# Refining a Nanobody Against a MarR-Family Regulator

The surface this binder covers is strongly basic: several arginines, a lone acid, and between them small patches of alanine, glycine and valine. It belongs to a MarR family transcriptional regulator from Streptomyces, one of a large family of bacterial proteins that bind DNA. The binder is a nanobody, a single antibody domain that grips with three loops (CDR1 to CDR3) and, here, part of its framework.

Every structure and every effect below comes from a prediction model's judgment of the interface; nothing has been measured.

Target sequence: MPHSPDAPLDRLVKAVTSLSYALGRSRVHEELTASVGVTVERPEIALLRVLYASPEPLRVTDLAARLLVRSPHVTRQVARLEAAGLVRRVPDALDHRTHLLSTTAHGRQVVDRIDQGMRDSFRATLDDMTDRQLADAAEVMERLAADAAARHEEPHPAPPPTRGGG

Starting binder, the first template: QVQLQESGGGLVQPGGSLRLSCSASGSTFSNLAMGWYRQALGKQRELVANINTDGREFYIDSVKGRFTISRDNAKNMVYLQMNSLKPEDTAVYFCNAEDVSLPASSAGAAYWGQGTQVTVSS

Predicted complex (target, then binder):
Amino acid sequence: MPHSPDAPLDRLVKAVTSLSYALGRSRVHEELTASVGVTVERPEIALLRVLYASPEPLRVTDLAARLLVRSPHVTRQVARLEAAGLVRRVPDALDHRTHLLSTTAHGRQVVDRIDQGMRDSFRATLDDMTDRQLADAAEVMERLAADAAARHEEPHPAPPPTRGGG
Amino acid sequence: QVQLQESGGGLVQPGGSLRLSCSASGSTFSNLAMGWYRQALGKQRELVANINTDGREFYIDSVKGRFTISRDNAKNMVYLQMNSLKPEDTAVYFCNAEDVSLPASSAGAAYWGQGTQVTVSS
């Protein structure tokens, strides 16, 4: 049964779906990373953001937990980011067998440039919106992102492929 | 507190060479990850080369094969040898340090020199 009386909510569902598709196909990421002389994939930017936001260096396991992915995934991403000069390993004073991870100044600059490009794009697109409208939209997006993150878990064994259902 | 002093900039013709030097004081040099950045007029500061505490080097693609970063821990010095210089290399070059030994260091706590001008012009 359609939810026609829920027109604002229906609009939101469609808008989120459309935005997710559009962001997956955007060339802005490629253009910004080209301007800094390195190629960085979107999951790697997410890792950089977590390191950048952290007041202290992090272990691979800490990153995996915060990014909601498995540790071998993070290890491969870190290796690529280290090879690109965006992260470095630092010694763990409490456990010499482990290395902590930190952004370099270059890695922080890449994140800053991407964030500035997004703010410039938002400002140009949303110039006629009030601060209240932007704050309300941000709250909606934050709630949806938090809900999506809360539902994410390590992959479970999947049922056989021919059973149907998701 | 780390203090950095660059030297070696100047005017050079295309195809020429320069060697930049940076002295570091105020911390144990072997704990410093060192780098060179540059800022052309009207542009943001960009990485040129890094050298980590263990000697691993990184270069951006546009300078790879032309520039060489090196460090001398006995003299507390980092160097950037710049060969085959191009007009596009014209910028103020900054030395950068990050002390990896400090447990309280926050993301973004980088030390910078005052910069040295490199101009490549015919």
């Amino acid at each position: 049964m359609p939810h026609s009386p829920d027109a604002p909510l229906d609009r939101l569902v469609k808008a989120v779906t459309s935005l997710s598709y559009a962001l997956g196909r955007s060339r802005v990421h490629e253009e910004l990373t080209a301007s800094v002389g390195v190629t960085v994939e979107r999951p790697e930017i997410a890792l950089l953001r977590v390191l950048y936001a952290s007041p202290e260096p992090l272990r691979v396991t800490d990153l995996a937990a915060r990014l909601l992915v498995r540790s071998p995934h993070v290890t491969r991403q870190v290796a690529r980011l280290e090879a690109a000069g965006l992260v470095r390993r630092v010694p763990d004073a409490l456990d010499h067998r482990t290395h902590l991870l930190s952004t370099t100044a270059h890695g922080r600059q890449v994140v800053d440039r991407i964030d500035q490009g997004m703010r410039d794009s938002f400002r140009a697109t949303l110039d006629d919106m009030t601060d209240r409208q932007l704050a309300d939209a941000a709250e909606v997006m934050e709630r949806l992102a938090a809900d999506a993150a809360a539902r994410h878990e390590e992959p479970h064994p999947a049922p056989p492929p021919t059973r149907g259902g998701g | 507190q780390v203090q950095l002093q660059e030297s070696g900039g100047g005017l050079v013709q295309p195809g020429g060479s320069l060697r930049l030097s940076c002295s570091a004081s105020g911390s144990t040099f072997s704990n410093l990850a060192m780098g060179w950045y540059r800022q052309a007029l009207g542009k943001q500061r960009e990485l040129v080369a890094n050298i980590n505490t263990d000697g691993r080097e990184f270069y951006i693609d546009s300078v790879k094969g032309r520039f060489t970063i090196s460090r001398d821990n006995a003299k507390n010095m980092v160097y950037l040898q710049m060969n085959s210089l191009k007009p596009e290399d014209t910028a103020v070059y900054f030395c950068n340090a990050e002390d990896v030994s400090l447990p309280a260091s926050s993301a973004g706590a980088a030390y910078w020199g005052q910069g040295t001008q490199v101009t490549v012009s015919s």

Residues are numbered sequentially along each chain as shown. On the target, E82, A83 and A84 lie in a helix, R88 to V90 in a strand, and A105 to R113 in another helix. In the starting model, the binder's R56 (CDR2) forms a salt bridge with target E82, and its E98 (CDR3) does so with target R88 and R108. Framework residues Y37, Q44, R45, L47 and W112 cover the helix from A105 to R113.

Each round tests one edit, or several together, on the current template. An edit is carried forward only if the prediction improves.

## Round 1: A104Y

Binder residue A104 sits in CDR3 and makes no steady contact with the target. The edit replaces its tiny side chain with a large aromatic one that carries a hydroxyl.

A104Y, applied to this binder, is predicted to yield a far looser binder of the target. The template stays as it is. The model cannot place the variant reliably, so there are no new contacts to read. Perhaps the loop, as it stands, has no room for so large a ring.

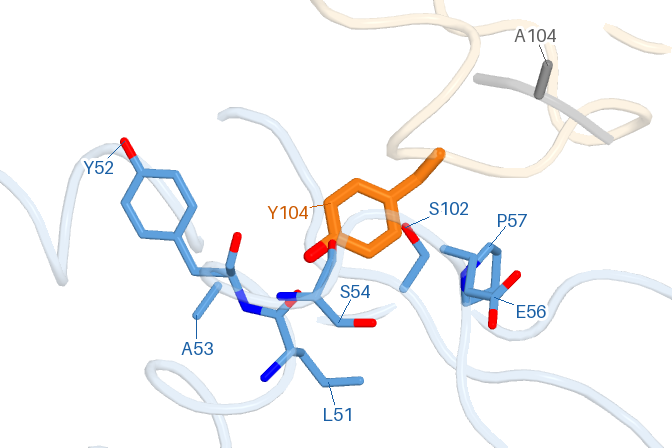
A104Y laid onto the earlier design's pose, near target residues P57 and S102, with the old side chain in gray, the new one in orange and the target in blue. Dashes in these pictures mark polar contacts in a single prediction; the text goes by what most predictions agree on, which may be fewer bonds.

## Round 2: N96V

N96, early in CDR3, only grazes target A105. Valine swaps its polar amide for a branched hydrocarbon.

The model says N96V greatly weakens the interface with the target, and the template is unchanged. Again the predicted pose is too uncertain to yield contacts. So light a touch on A105 doesn't explain so large a loss; the amide may matter more to the loop itself than to the target.

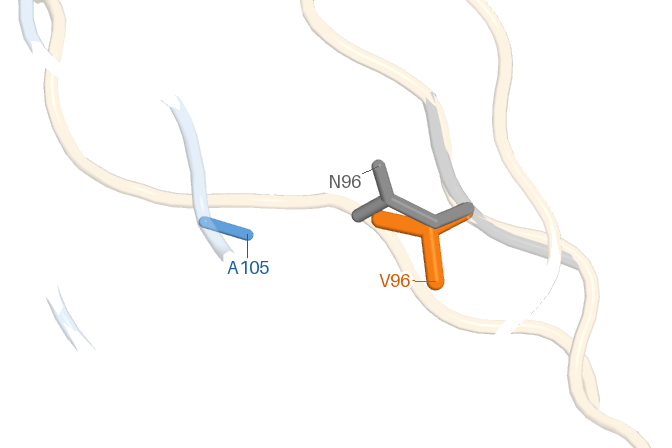
N96V laid onto the earlier design's pose, with target residue A105.

## Round 3: A33F

A33 is in CDR1, where its methyl group rests against target R88. Phenylalanine puts a broad aromatic ring in its place.

Introduce A33F and what you get is a predicted improvement in binding, so F33 joins the template. The ring now covers R88 and also reaches T104. In CDR3, V100 shifts its packing from target V90 to P91. The likely reason for the gain is size: a larger side chain buries more of the target's surface than a methyl can.

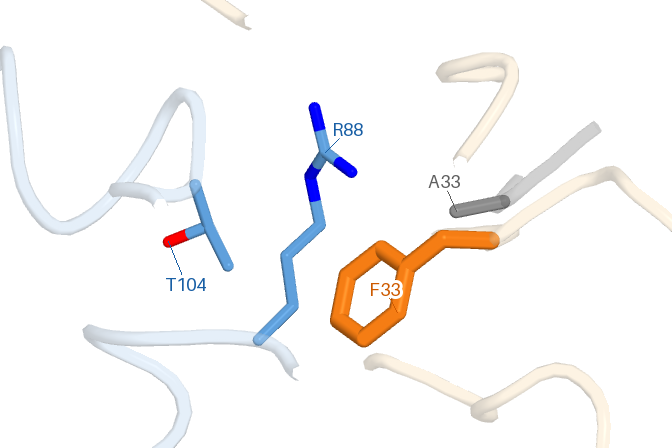
A33F beside target residues R88 and T104.

## Round 4: A110I

A110, late in CDR3, lightly touches target R108. Isoleucine is much bulkier and equally nonpolar.

Taken alone, the A110I variant may well bind the target less tightly than the template, by the model's estimate, and it is set aside. I110 loses the touch on R108, while E98 gains packing on T104 and A105. Those gains don't account for a decline; possibly the added bulk fits poorly at this point in the loop.

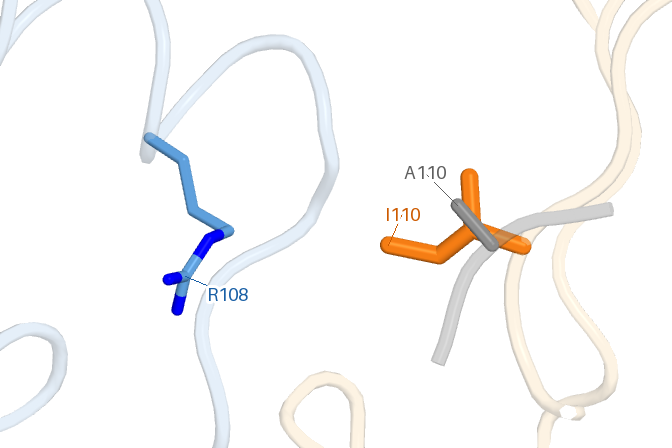
A110I near target residue R108.

## Round 5: R56V, F58Y, D99W and L102T

Two of these edits fall in CDR2. R56 pairs with target E82, though it also sits near the like-charged R89, and F58 packs against A83, A84 and G85. The other two are in CDR3, where D99 brushes R88 and L102 has no steady contact.

Applied together to this binder, the four edits are predicted to yield a far looser binder of the target, and none is kept. No trustworthy pose emerges. Losing the positive charge opposite E82 is a plausible contributor, but nothing here separates the four.

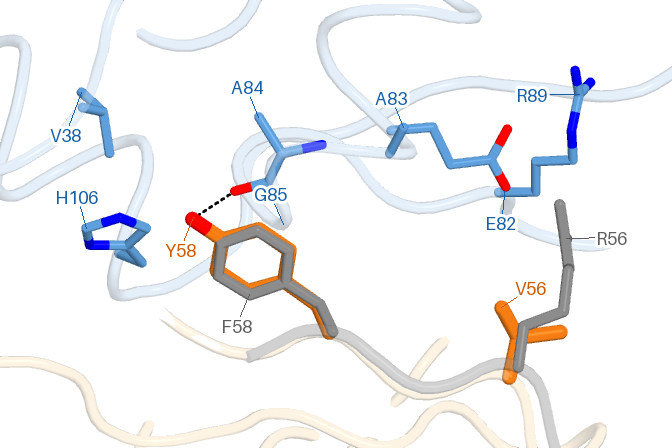
F58Y and R56V near target residues E82, A83, A84, G85 and R89.

## Round 6: F58V

This edit returns to F58 alone, with its ring still packed on target A83, A84 and G85. Valine stays nonpolar but is considerably smaller.

The model says F58V strengthens the interface with the target, and V58 enters the template. The new side chain touches E82, A83, A84 and G85 only lightly. Nearby, L47 now packs on G85 and the side chain of N52 hydrogen-bonds to the backbone of R89, while V100 loses P91. A smaller residue may let its neighbors settle closer to the target.

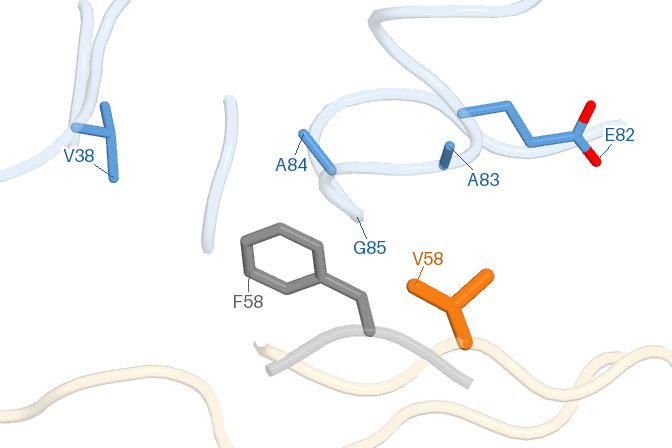
F58V near target residues E82, A83, A84 and G85.

## Round 7: G108A

The binder's G108, in CDR3, grazes the target's R108. Alanine adds a single methyl group.

Introduce G108A and what you get is no predicted shift in binding, so the template keeps its glycine. The slight touch on the target's R108 disappears. A contact that faint probably contributed little.

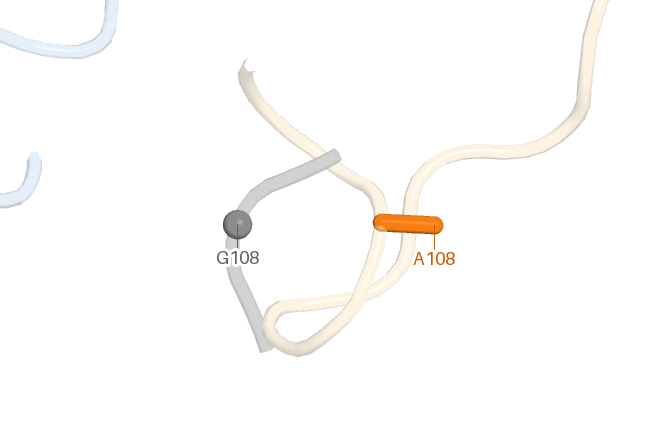
G108A, with the old binder laid onto the new pose and no target residue close enough to be drawn.

## Round 8: N50T

N50 lies in CDR2 and lightly touches target G85 and T104. Threonine is a little smaller and still polar.

Taken alone, the N50T variant may well bind the target as tightly as the template, the model suggests, and N50 stays. T50 makes no steady contact, which implies that the original touches carried little weight.

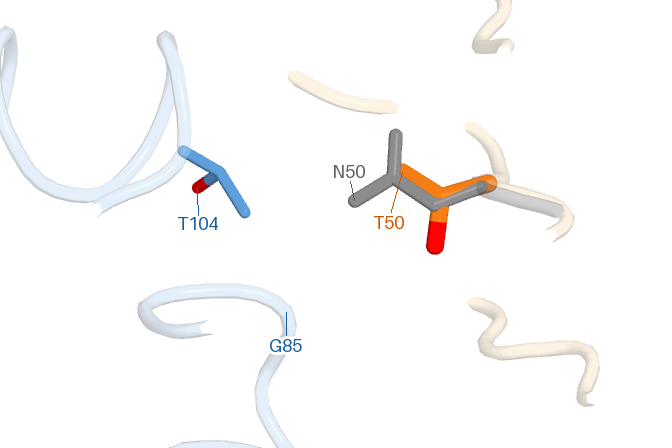
N50T near target residues G85 and T104.

## Round 9: F33P

F33, brought in earlier, packs on target R88 and T104. Proline removes the aromatic ring and stiffens the backbone.

F33P, applied to this binder, is predicted to yield a far looser binder of the target, and F33 remains. The model finds no dependable pose. Loss of the ring's broad surface is a likely cause, and the stiffer backbone may add to it.

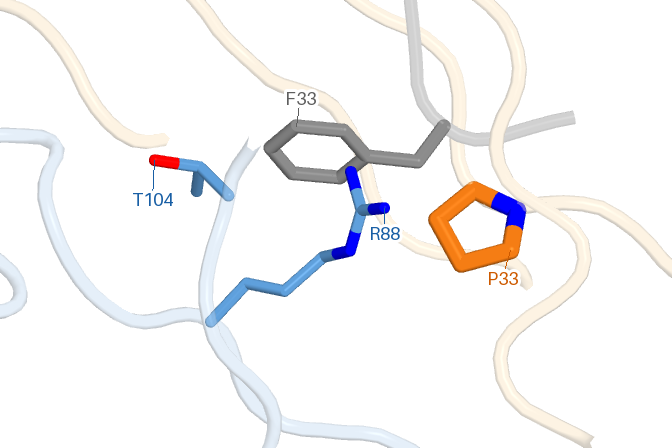
F33P near target residues R88 and T104.

## Round 10: A107V

A107, in CDR3, has no steady contact with the target. Valine is modestly larger and also nonpolar.

The model says A107V leaves the interface with the target intact, and the template retains alanine. V107 finds no steady contact either, which fits the lack of change.

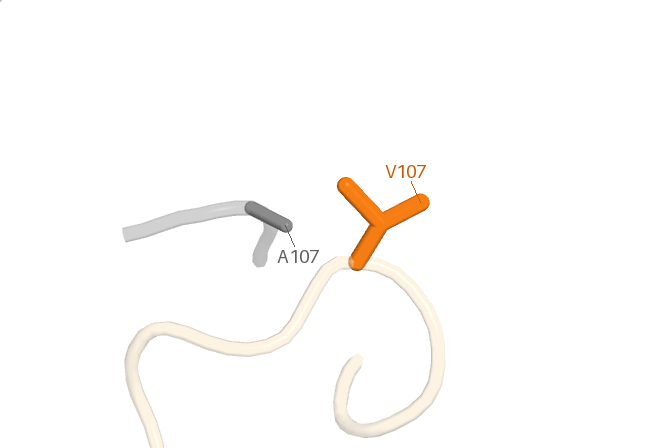
A107V, with no target residue close enough to be drawn.

## Round 11: V100I, L102P, A104Y and A107V

All four edits are in CDR3. V100 lightly touches target R88 and V90, and A104 does the same to S54 and P55. L102 and A107 have no steady contact.

Introduce the four together and what you get is a predicted improvement in binding; all of them join the template. I100 packs on R88, V90 and P91, P102 on A93, and V107 on P57. Y104 packs on P57, V90 and L100, and its side chain hydrogen-bonds to the backbone of P91 and A93. E98 now packs on R88 but gives up its hydrogen bond to the backbone of A105.

The gain probably reflects this wider contact, but the credit is shared. A107V alone changed nothing, and A104Y alone did badly in the starting binder, so tyrosine here may depend on its surroundings.

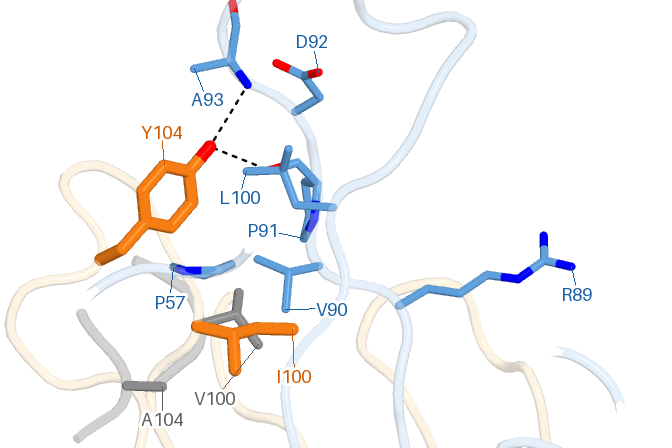
A104Y and V100I, with the old binder laid onto the new pose, near target residues P57, V90, P91, A93 and L100.

## Round 12: A110S

A110 lightly touches target A105 and R108. Serine is close in size but adds a hydroxyl.

Taken alone, the A110S variant may well bind the target less tightly than the template, according to the model, so alanine stays. S110 keeps both light touches, but contacts elsewhere drop out: I100 with P91, P102 with A93, and the hydrogen bond from Y104 to the backbone of P91. The edit seems to act indirectly, by disturbing the rest of the loop.

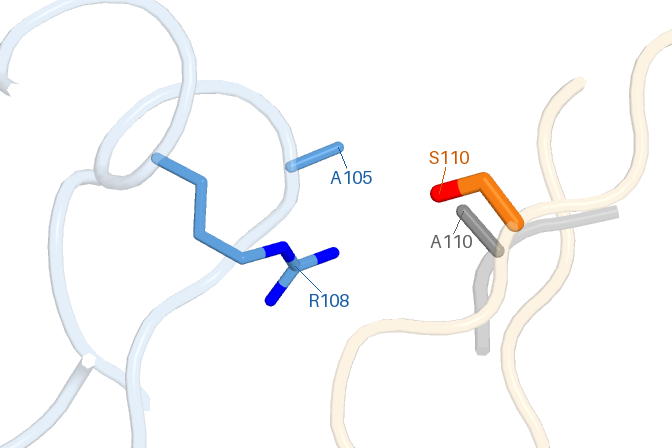
A110S near target residues A105 and R108.

## Round 13: R56K, N96A, E98K and V107P

R56 pairs with target E82 and packs on R89. E98 forms salt bridges with R88 and R108, N96 grazes A105, and V107 packs on P57.

Applied together to this binder, these edits are predicted to yield a far looser binder of the target, and the template is untouched. No reliable pose results. E98K sets a positive charge against two arginines, which should repel, though the combination can't show how much each edit costs.

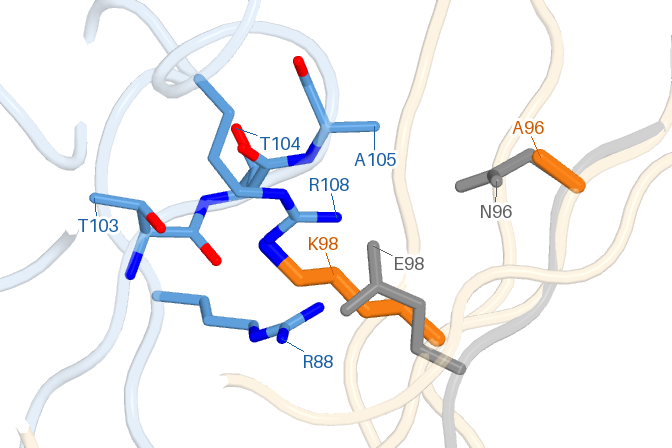
E98K and N96A laid onto the earlier design's pose, near target residues R88, A105 and R108.

## Round 14: T53S

T53, in CDR2, lightly touches target P91. Serine keeps the hydroxyl and drops a methyl.

The model says T53S leaves the interface with the target intact, and T53 is retained. S53 touches P91 just as lightly, so the unchanged prediction is no surprise.

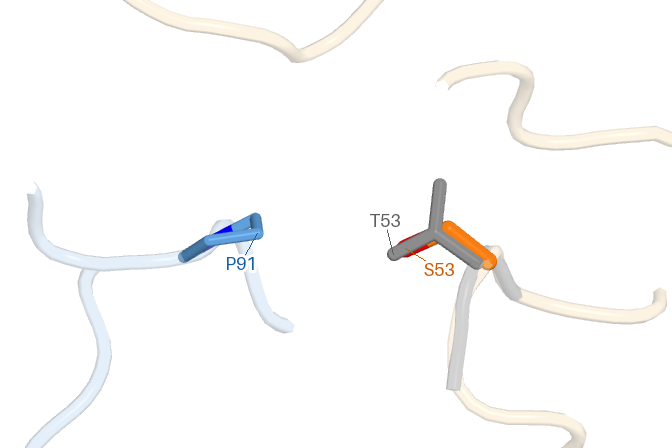
T53S near target residue P91.

## Round 15: I100V

I100 packs on target R88, V90 and P91. Valine is one carbon shorter.

Introduce I100V and what you get is no predicted shift in binding, so isoleucine stays. V100 keeps R88 and V90 and loses P91. The extra carbon's reach to P91 seems to add little.

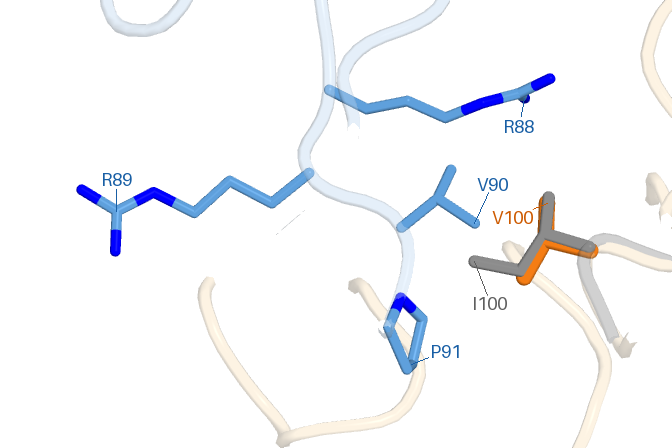
I100V near target residues R88, V90 and P91.

## Round 16: R56K, E98D, P102W and V107R

R56 and E98 still hold their salt bridges, to target E82 and to R88 and R108. P102 packs on A93 and V107 on P57. Lysine and aspartate preserve charge, whereas tryptophan adds bulk and arginine adds a positive charge.

Taken together, the four edits may well leave a variant that binds the target far less tightly than the template, the model indicates, and none is adopted. The pose is too uncertain to read. Another positive charge near a basic surface may hurt, but the edits can't be told apart.

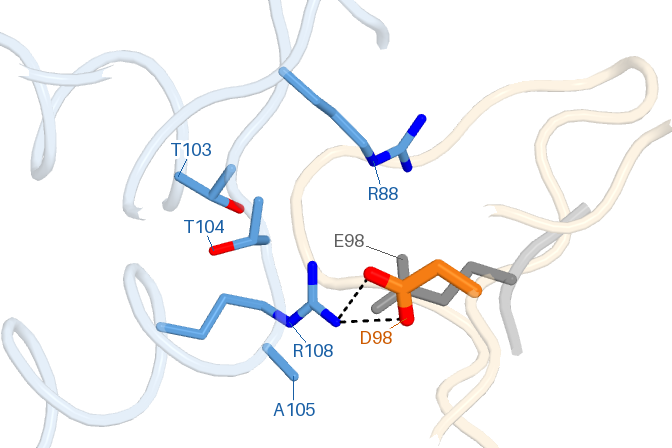
E98D near target residues R88, A105 and R108.

## The final design

The best design is the template set in round 11, carrying A33F, F58V, V100I, L102P, A104Y and A107V. It is predicted to bind far more tightly than the starting binder.

Final binder: QVQLQESGGGLVQPGGSLRLSCSASGSTFSNLFMGWYRQALGKQRELVANINTDGREVYIDSVKGRFTISRDNAKNMVYLQMNSLKPEDTAVYFCNAEDISPPYSSVGAAYWGQGTQVTVSS

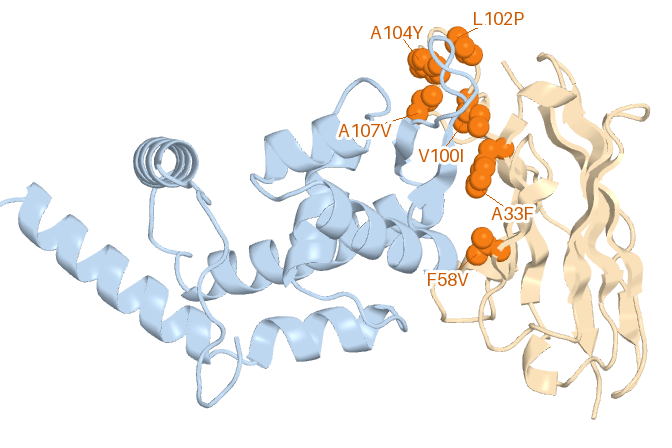
The whole final complex, with the target in pale blue, the binder in pale orange and the side chains that differ from the start as orange spheres.

## What this target wants from a binder

The predictions favor a binder that answers the target's charges and covers the nonpolar surface between them. Position 98 suits an acid facing R88 and R108, and position 56 suits arginine facing E82. Replacements at both appear only in failed groups, so their individual costs remain unknown.

Position 33 favors a large aromatic over R88 and T104: phenylalanine outdoes alanine, and proline fares far worse. Position 58 favors compact valine over phenylalanine. At position 100, valine and isoleucine serve equally well in the final setting. Tyrosine at 104 and proline at 102 look useful as part of the round 11 set, though neither has been shown to help by itself.

Some positions call for restraint. Position 110 favors alanine, since both isoleucine and serine do worse, and N96 is best left alone, given the steep predicted loss with valine. Positions 50, 53 and 108 tolerate the small changes tried. The framework contacts along the helix from A105 to R113 were never edited, so keeping them is the cautious choice.

Above all, avoid placing new positive charge against the arginines, and don't assume that an edit which fails in one loop will fail in another version of it.